The target is a STAS domain-containing protein from Nisaea, and the sequence used may be just one domain of it. The site takes in its N-terminal strand and the face of a neighbouring helix.

Target sequence: MTIIVQSSNTDHDISICGAFDAALAFEAKSAFQLVIDAGGNVRLDMSKTDFIDSSGIGAIVFLYKRLVMQSRTLELHGVNGQPRDLIAMLRLDRAIPTNPLAA

Starting binder, a 120-residue nanobody: QVQLVESGGGLVQAGGSLRLSCAASGSTSHTNPDGWYRQAPGKQREVVATSRSYGPDKYADSVKGRFTISRDNDKNTVDLQMNNLKPEDTADYYCRARRRYGPPISLLYWGQGTQVTVSS

Modelled complex:
Amino acid sequence: MTIIVQSSNTDHDISICGAFDAALAFEAKSAFQLVIDAGGNVRLDMSKTDFIDSSGIGAIVFLYKRLVMQSRTLELHGVNGQPRDLIAMLRLDRAIPTNPLAA
Amino acid sequence: QVQLVESGGGLVQAGGSLRLSCAASGSTSHTNPDGWYRQAPGKQREVVATSRSYGPDKYADSVKGRFTISRDNDKNTVDLQMNNLKPEDTADYYCRARRRYGPPISLLYWGQGTQVTVSS
């Protein structure tokens, strides 16, 4: 399970690989805090995320709220499978752009 | 935070040579420039060369024998010597650095790019 943060200028692409459960969410908070401190907009790449639970959802919501408070954007990309079902059930895709079309 | 600055790009005739340089500045502790990538118009960014502390440097097949990557950890730089340039080498060239943070987190930083144009 890995978290990859790619930064260019001040924008960030964060990839969550594997199960986004309590263990990975704990580590993800550190990576998210670095990104929150750096400024810029964020894309969360979940194309290799095969599972998410309430801890993973909580981490995403934490990131979203911190970015919105600073007029910064969060987008979820590549969301599929069980994570897509849970995000839709919780209606997070109504608040957080999820799988948006390329500009 | 870490800033990467590429330099050395420009216009060159086919068969010519260029040397690209990338310097890391800012909070560079545990941050090592380690690779060059390129992106041609309308194409995805591709790896050109990577330098490793433990093993041979790696090159894209299209540049093997023509390009040489070199790294200076004391100056926190990574350079790319490009010889026998071809028009298909025309692209924006980007430097990358990896910051050591610890598993499971990997931190990668990108420069703004330097344009290389090879005329026929």
């Amino acid at each position: 399970m890995t978290i990859i943060v790619q930064s260019s200028n001040t924008d960030h692409d964060i990839s969550i690989c594997g199960a986004f459960d309590a263990a990975l969410a704990f580590e993800a908070k550190s990576a998210f805090q670095l990104v929150i401190d750096a400024g810029g907009n964020v894309r969360l790449d979940m194309s290799k995320t095969d599972f998410i639970d309430s801890s993973g959802i909580g981490a995403i919501v934490f990131l979203y709220k911190r970015l919105v408070m600073q007029s910064r954007t969060l987008e979820l990309h590549g969301v599929n499978g069980q994570p897509r079902d849970l995000i839709a059930m919780l209606r997070l895709d109504r608040a957080i752009p999820t799988n948006p079309l390329a500009a | 935070q870490v800033q990467l600055v590429e330099s050395g790009g420009g216009l060159v005739q086919a068969g010519g040579s260029l040397r690209l340089s990338c310097a890391a500045s800012g909070s560079t502790s545990h941050t090592n420039p380690d690779g060059w990538y390129r992106q041609a118009p309308g194409k995805q960014r591709e790896v050109v060369a990577t330098s490793r502390s433990y093993g041979p440097d790696k090159y894209a097949d299209s540049v093997k024998g023509r390009f040489t990557i070199s790294r200076d950890n004391d100056k926190n730089t990574v350079d790319l010597q490009m010889n026998n340039l071809k028009p298909e080498d025309t692209a924006d060239y980007y430097c990358r650095a990896r910051r050591r943070y610890g598993p499971p987190i990997s931190l990668l930083y990108w420069g703004q790019g330097t344009q290389v144009t090879v005329s026929s």

Residues are numbered sequentially along each chain, not by an antibody scheme. All structures here were computed, and every gain or loss in binding is a prediction rather than a measurement.

In the starting model, the binder's CDR3 loop lay along the target strand. Binder Pro104, Ser106, Leu108 and framework Trp110 made backbone hydrogen bonds with target Ile3, Val5 and Ser7, much as strands pair in a sheet. Binder Tyr101, Pro104, Ile105 and Leu107 touched the helix. Every change below was made in the binder.

## Mutant 1: positions 102 and 104

Changing glycine 102 to serine and proline 104 to arginine raised predicted affinity. Gly102 had made no lasting contact, whereas serine hydrogen-bonded to Glu27 on the target helix. Arg104 kept proline's backbone bond to target Ile3, lay against Met1, Ala23 and Leu24, and formed a salt bridge with Glu27. Binder Gln1 also reached target Ala38. Giving the acidic Glu27 two polar partners probably helped, though neither change was tested alone. This mutant became the running best.

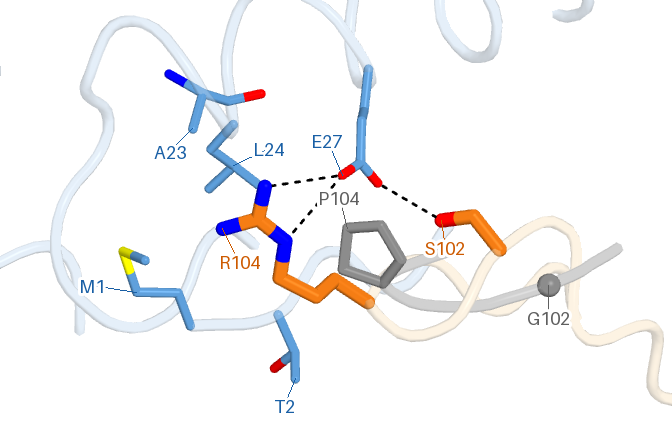
Glycine 102 to serine and proline 104 to arginine near target Ala23, Leu24 and Glu27, with old side chains gray, new ones orange and target residues blue. Here and below, any dashes link polar atoms that lie close in one sampled model; the discussion ignores those that don't recur across predictions.

## Mutant 2: positions 99 and 108

With arginine 99 to tyrosine and leucine 108 to asparagine, predicted affinity was about level with the running best. Tyr99 touched target Leu34, where arginine had no steady partner. Asn108 kept the backbone bonds and traded leucine's contact with target Ile4 for a hydrogen bond to Gln6. Neither change was kept.

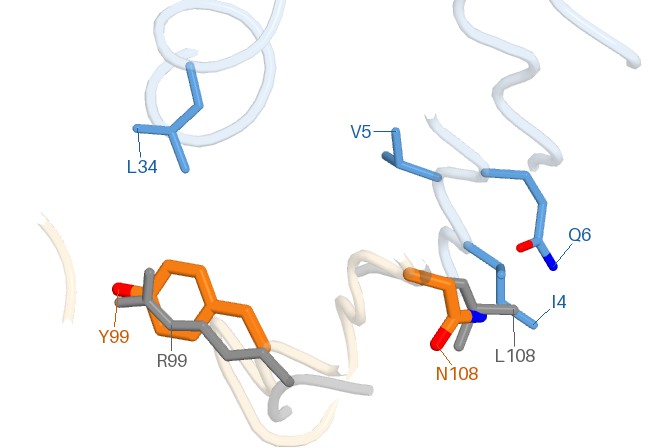
Arginine 99 to tyrosine and leucine 108 to asparagine, with target Ile4, Gln6 and Leu34.

## Mutant 3: positions 106, 107 and 108

Serine 106 to threonine, leucine 107 to serine and leucine 108 to proline came out far behind in the prediction. No reliable pose emerged. Proline lacks the amide hydrogen that Leu108 could donate when pairing with target Val5 and Ser7, and serine offers little to replace Leu107's hydrophobic contact with Val5. Either could have unsettled the interface.

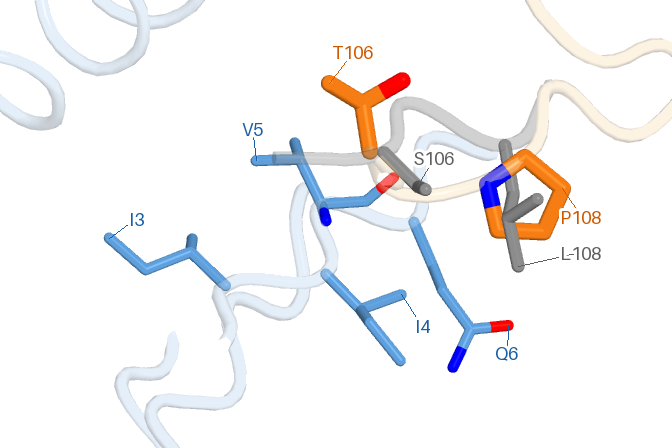
Serine 106 to threonine and leucine 108 to proline, laid onto the earlier design's pose beside target Ile3 to Gln6.

## Mutant 4: positions 101, 105 and 106

Predicted affinity fell with tyrosine 101 to lysine, isoleucine 105 to threonine and serine 106 to tyrosine. Lys101 still touched target Ser30 and Leu34, adding a hydrogen bond to Ser30. Thr105 hydrogen-bonded to target Glu27 but lost isoleucine's contact with Ala31, while Tyr106 kept its backbone bonds and reached target Thr2. The new polar bonds may not have repaid the loss of hydrophobic surface.

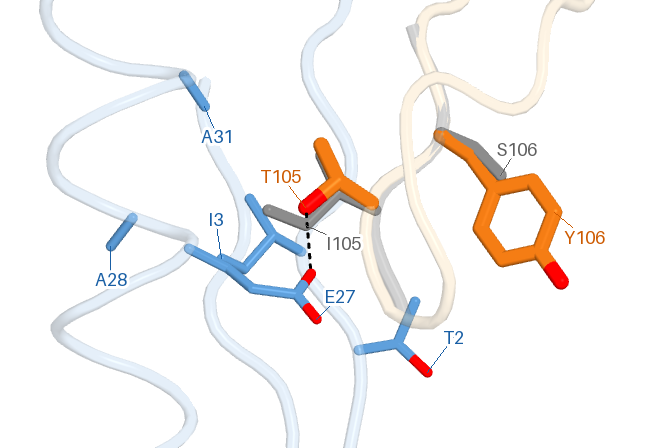
Isoleucine 105 to threonine and serine 106 to tyrosine, with target Thr2, Ile3, Glu27 and Ala31.

## Mutant 5: positions 106, 107 and 109

The mutant with serine 106 to tyrosine, leucine 107 to valine and tyrosine 109 to threonine had much lower predicted affinity. The backbone bonds at 106 survived, but the shorter Val107 only grazed target Val5, and Thr109 lost the ring's contact with target Ser7. Thinner packing along the strand was a plausible cause.

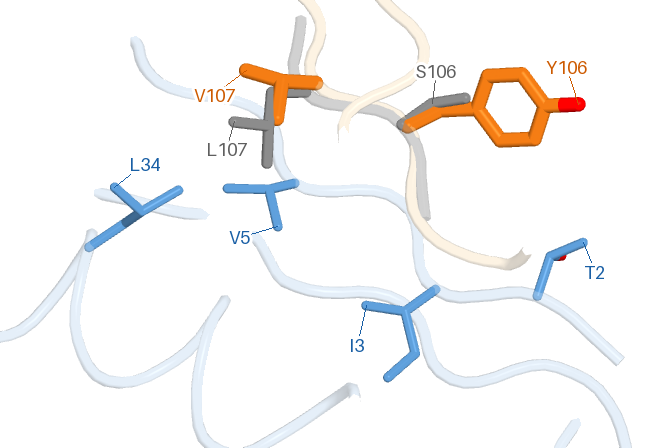
Serine 106 to tyrosine and leucine 107 to valine, with target Ile3, Val5 and Leu34.

## Mutant 6: positions 105 and 106

Isoleucine 105 to valine with serine 106 to threonine left the prediction essentially unchanged. Val105 still touched target Ile3 and Glu27, though no longer Ala31, and Thr106 made the same backbone bonds as serine. These conservative changes seemed tolerated, but were not carried forward.

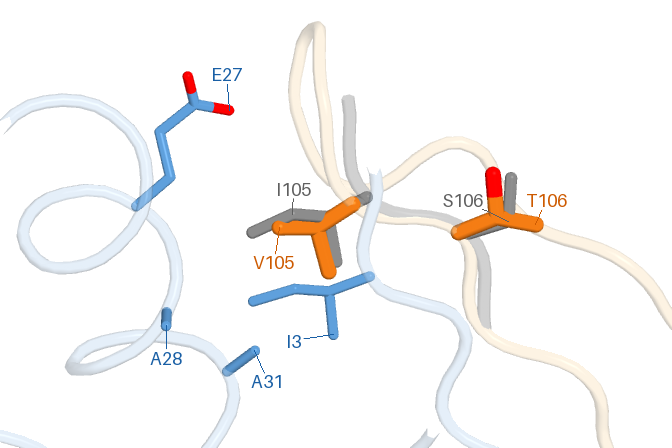
Isoleucine 105 to valine and serine 106 to threonine, with target Ile3, Glu27 and Ala31.

## Mutant 7: positions 106 and 107

Serine 106 to phenylalanine and leucine 107 to isoleucine put the design far behind in the prediction. Phe106 retained the backbone bonds to target Ile3 and Val5, and Ile107 touched Val5 as leucine had. The contacts did not explain so large a drop, although both earlier mutants with a ring at 106 had also trailed.

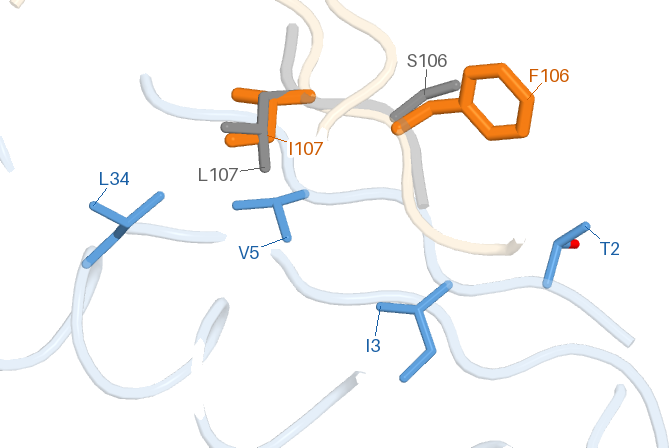
Serine 106 to phenylalanine and leucine 107 to isoleucine, with target Ile3, Val5 and Leu34.

## Mutant 8: positions 104 and 105

After arginine 104 to leucine and isoleucine 105 to lysine, predicted affinity was far lower. The binder could not be placed with confidence. Leucine cannot replace arginine's salt bridge to target Glu27, and lysine would bring a charge to where Ile105 had met the nonpolar target Ile3 and Ala31. Both may have contributed.

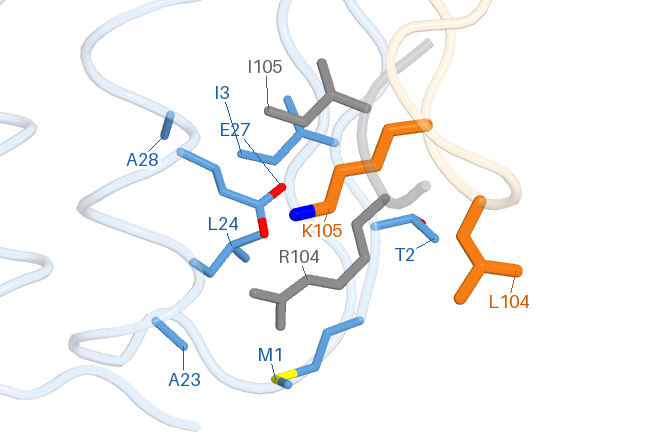
Arginine 104 to leucine and isoleucine 105 to lysine, laid onto the earlier design's pose near target Ile3, Leu24 and Glu27.

## Mutant 9: positions 101, 105 and 108

Tyrosine 101 to phenylalanine, isoleucine 105 to asparagine and leucine 108 to aspartate finished far behind in the prediction. Again there was no dependable pose. Position 101 lost only a hydroxyl, so the likelier suspects were polar Asn105, replacing hydrophobic contact with target Ile3 and Ala31, and charged Asp108, where leucine had met target Ile4 and Gln6.

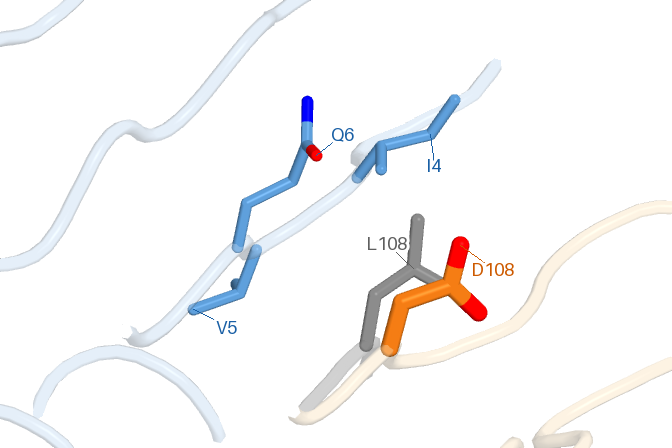
Leucine 108 to aspartate, laid onto the earlier design's pose beside target Ile4, Val5 and Gln6.

## Mutant 10: positions 106, 107 and 108

Serine 106 to threonine, leucine 107 to phenylalanine and leucine 108 to asparagine came out ahead in the prediction. In the running best, Leu107 had touched only target Val5. Phenylalanine also reached Ala31, Leu34 and Val35, spanning the hydrophobic patch between strand and helix. Thr106 and Asn108 preserved the backbone pairing, and Asn108 hydrogen-bonded to target Gln6.

Those two changes had each appeared in a mutant with a level prediction, which pointed to Phe107 as the likeliest source of the gain without isolating it. All three joined Ser102 and Arg104 in the new running best.

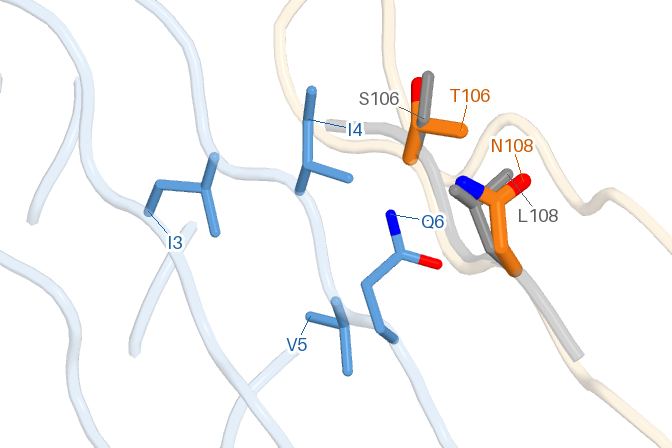
Serine 106 to threonine and leucine 108 to asparagine, beside target Ile3 to Gln6.

## Mutant 11: positions 101, 103 and 105

Predicted affinity hardly moved with tyrosine 101 to leucine, proline 103 to alanine and isoleucine 105 to valine. Leu101 stayed on target Leu34 and exchanged Ser30 for Ala31, which Val105 no longer reached. Neither residue at 103 made a steady contact, and binder Arg104 lost touch with target Leu24. The helix seemed to accept other nonpolar side chains, but the running best stood.

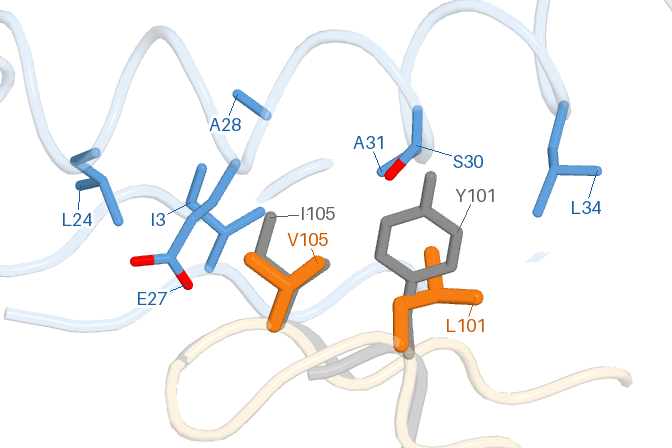
Tyrosine 101 to leucine and isoleucine 105 to valine, with target Ile3, Ser30, Ala31 and Leu34.

## Mutant 12: positions 104, 108 and 109

Arginine 104 to alanine, asparagine 108 to serine and tyrosine 109 to phenylalanine lowered predicted affinity sharply. Ala104 lost the salt bridge to target Glu27 and the packing on Leu24, and Ser108 lost the contacts with target Gln6. Phe109 still touched target Ser7. The backbone bonds all remained, suggesting that strand pairing needed side-chain support.

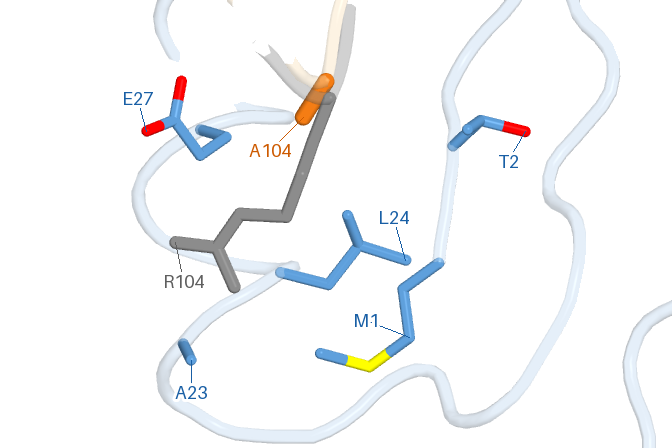
Arginine 104 to alanine, with target Ala23, Leu24 and Glu27.

## Mutant 13: positions 106 and 107

The prediction placed threonine 106 to proline with phenylalanine 107 to glycine far behind. It gave no trustworthy pose. Proline would remove a backbone donor from the pairing with target Ile3 and Val5, and glycine would leave the patch under Phe107 uncovered.

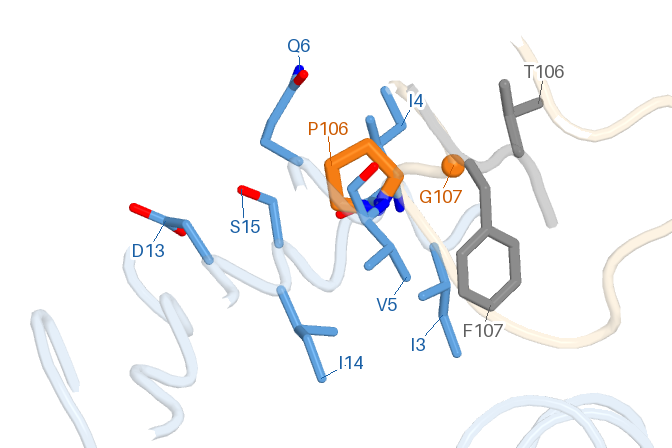
Threonine 106 to proline and phenylalanine 107 to glycine, laid onto the earlier design's pose near target Ile3 to Gln6.

## Mutant 14: positions 108 and 109

Asparagine 108 to proline and tyrosine 109 to tryptophan gave far lower predicted affinity. As with the previous proline at 108, the pose was uncertain, consistent with broken pairing to target Val5 and Ser7. Any effect of the larger ring at 109, where tyrosine had met Ser7, could not be separated out.

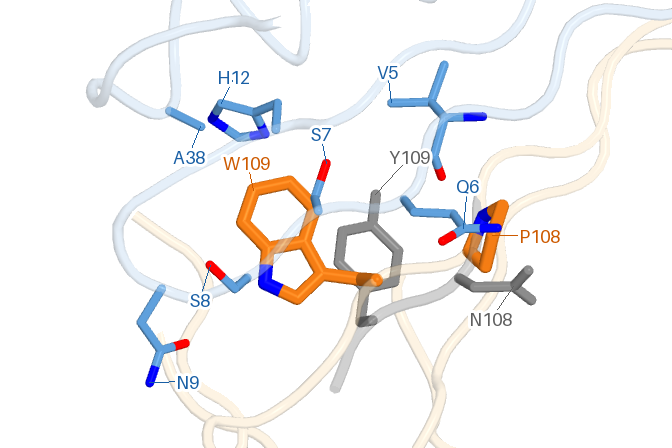
Asparagine 108 to proline and tyrosine 109 to tryptophan, near target Val5, Gln6 and Ser7.

## Mutant 15: positions 106 and 109

With threonine 106 to tyrosine and tyrosine 109 to isoleucine, the mutant came out behind in the prediction. Tyr106 held the backbone bonds but added no contact, and Ile109 only brushed target Ser7, on which the ring had rested. The weaker packing or the bulk at 106 could have been responsible.

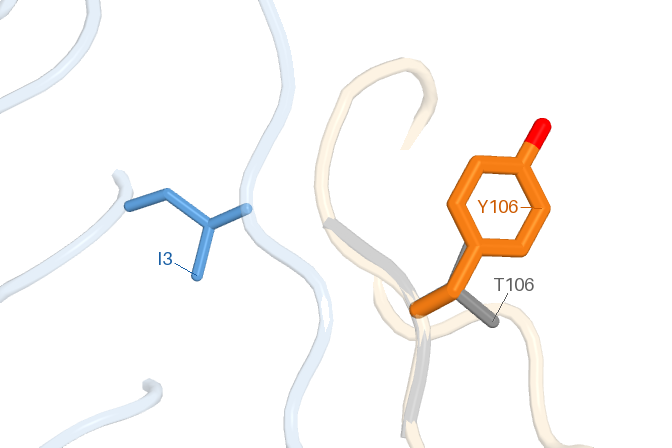
Threonine 106 to tyrosine, beside target Ile3.

## Mutant 16: positions 101 and 109

Predicted affinity was lower for tyrosine 101 to aspartate with tyrosine 109 to phenylalanine. Asp101 lost target Ser30 and scarcely reached Leu34, while Phe109 kept the contact with target Ser7. A short, charged side chain probably suited the hydrophobic Leu34 poorly, though the missing hydroxyl at 109 may also have mattered.

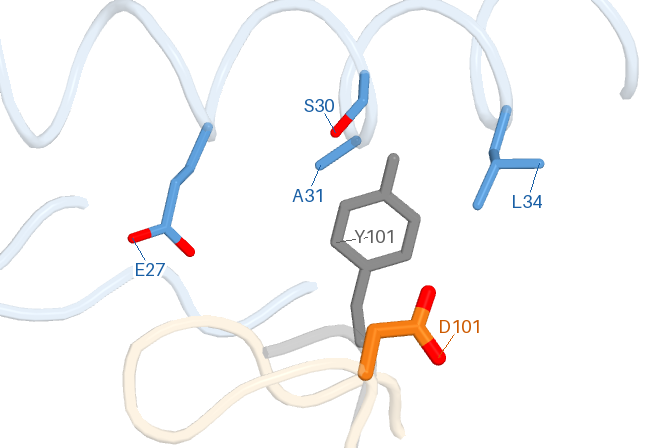
Tyrosine 101 to aspartate, with target Glu27, Ser30, Ala31 and Leu34.

## Mutant 17: positions 104, 107 and 108

Arginine 104 to serine, phenylalanine 107 to isoleucine and asparagine 108 to arginine fell far behind in the prediction. Ser104 hydrogen-bonded to target Glu27 but lost the salt bridge and the contact with Leu24. Ile107 touched only target Val5, and Arg108 lay against target Ile4 and Gln6 without asparagine's hydrogen bond to Gln6. Losing hold of the helix at two positions was a likely cause.

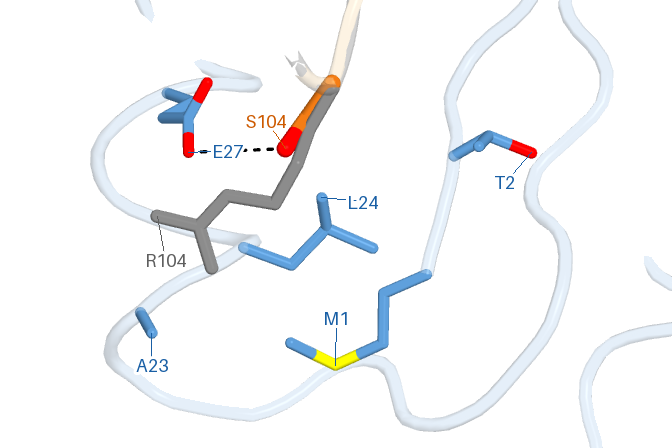
Arginine 104 to serine, with target Ala23, Leu24 and Glu27.

## The final design

Mutant 10 was the best overall, carrying Ser102, Arg104, Thr106, Phe107 and Asn108. Its predicted affinity was far higher than the starting binder's, and its modelled interface was of moderate confidence.

Final sequence: QVQLVESGGGLVQAGGSLRLSCAASGSTSHTNPDGWYRQAPGKQREVVATSRSYGPDKYADSVKGRFTISRDNDKNTVDLQMNNLKPEDTADYYCRARRRYSPRITFNYWGQGTQVTVSS

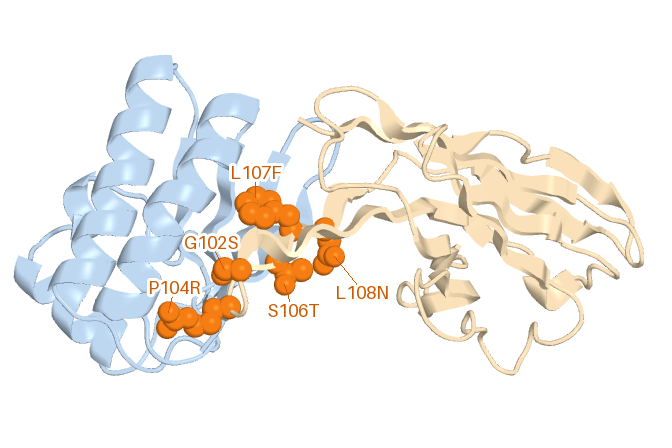
The whole final complex, with the target pale blue, the binder pale orange and side chains that differ from the start as orange spheres.

## What this target wants from a binder

The predictions favored backbone pairing of binder positions 104, 106, 108 and 110 with target Ile3, Val5 and Ser7, supported by side chains that reach the helix. Phenylalanine at 107 covered target Val5, Ala31, Leu34 and Val35, while arginine at 104 and serine at 102 engaged target Glu27. Elsewhere they favored tyrosine or leucine at 101, isoleucine or valine at 105, a small serine or threonine at 106, asparagine or leucine at 108, and tyrosine at 109.

They disfavored proline at 106 or 108, rings at 106, small or beta-branched residues at 107, polar residues at 105, charges at 101 or 108, and giving up Arg104 or Tyr109. Every mutant combined several changes, so these preferences for single positions remain inferences.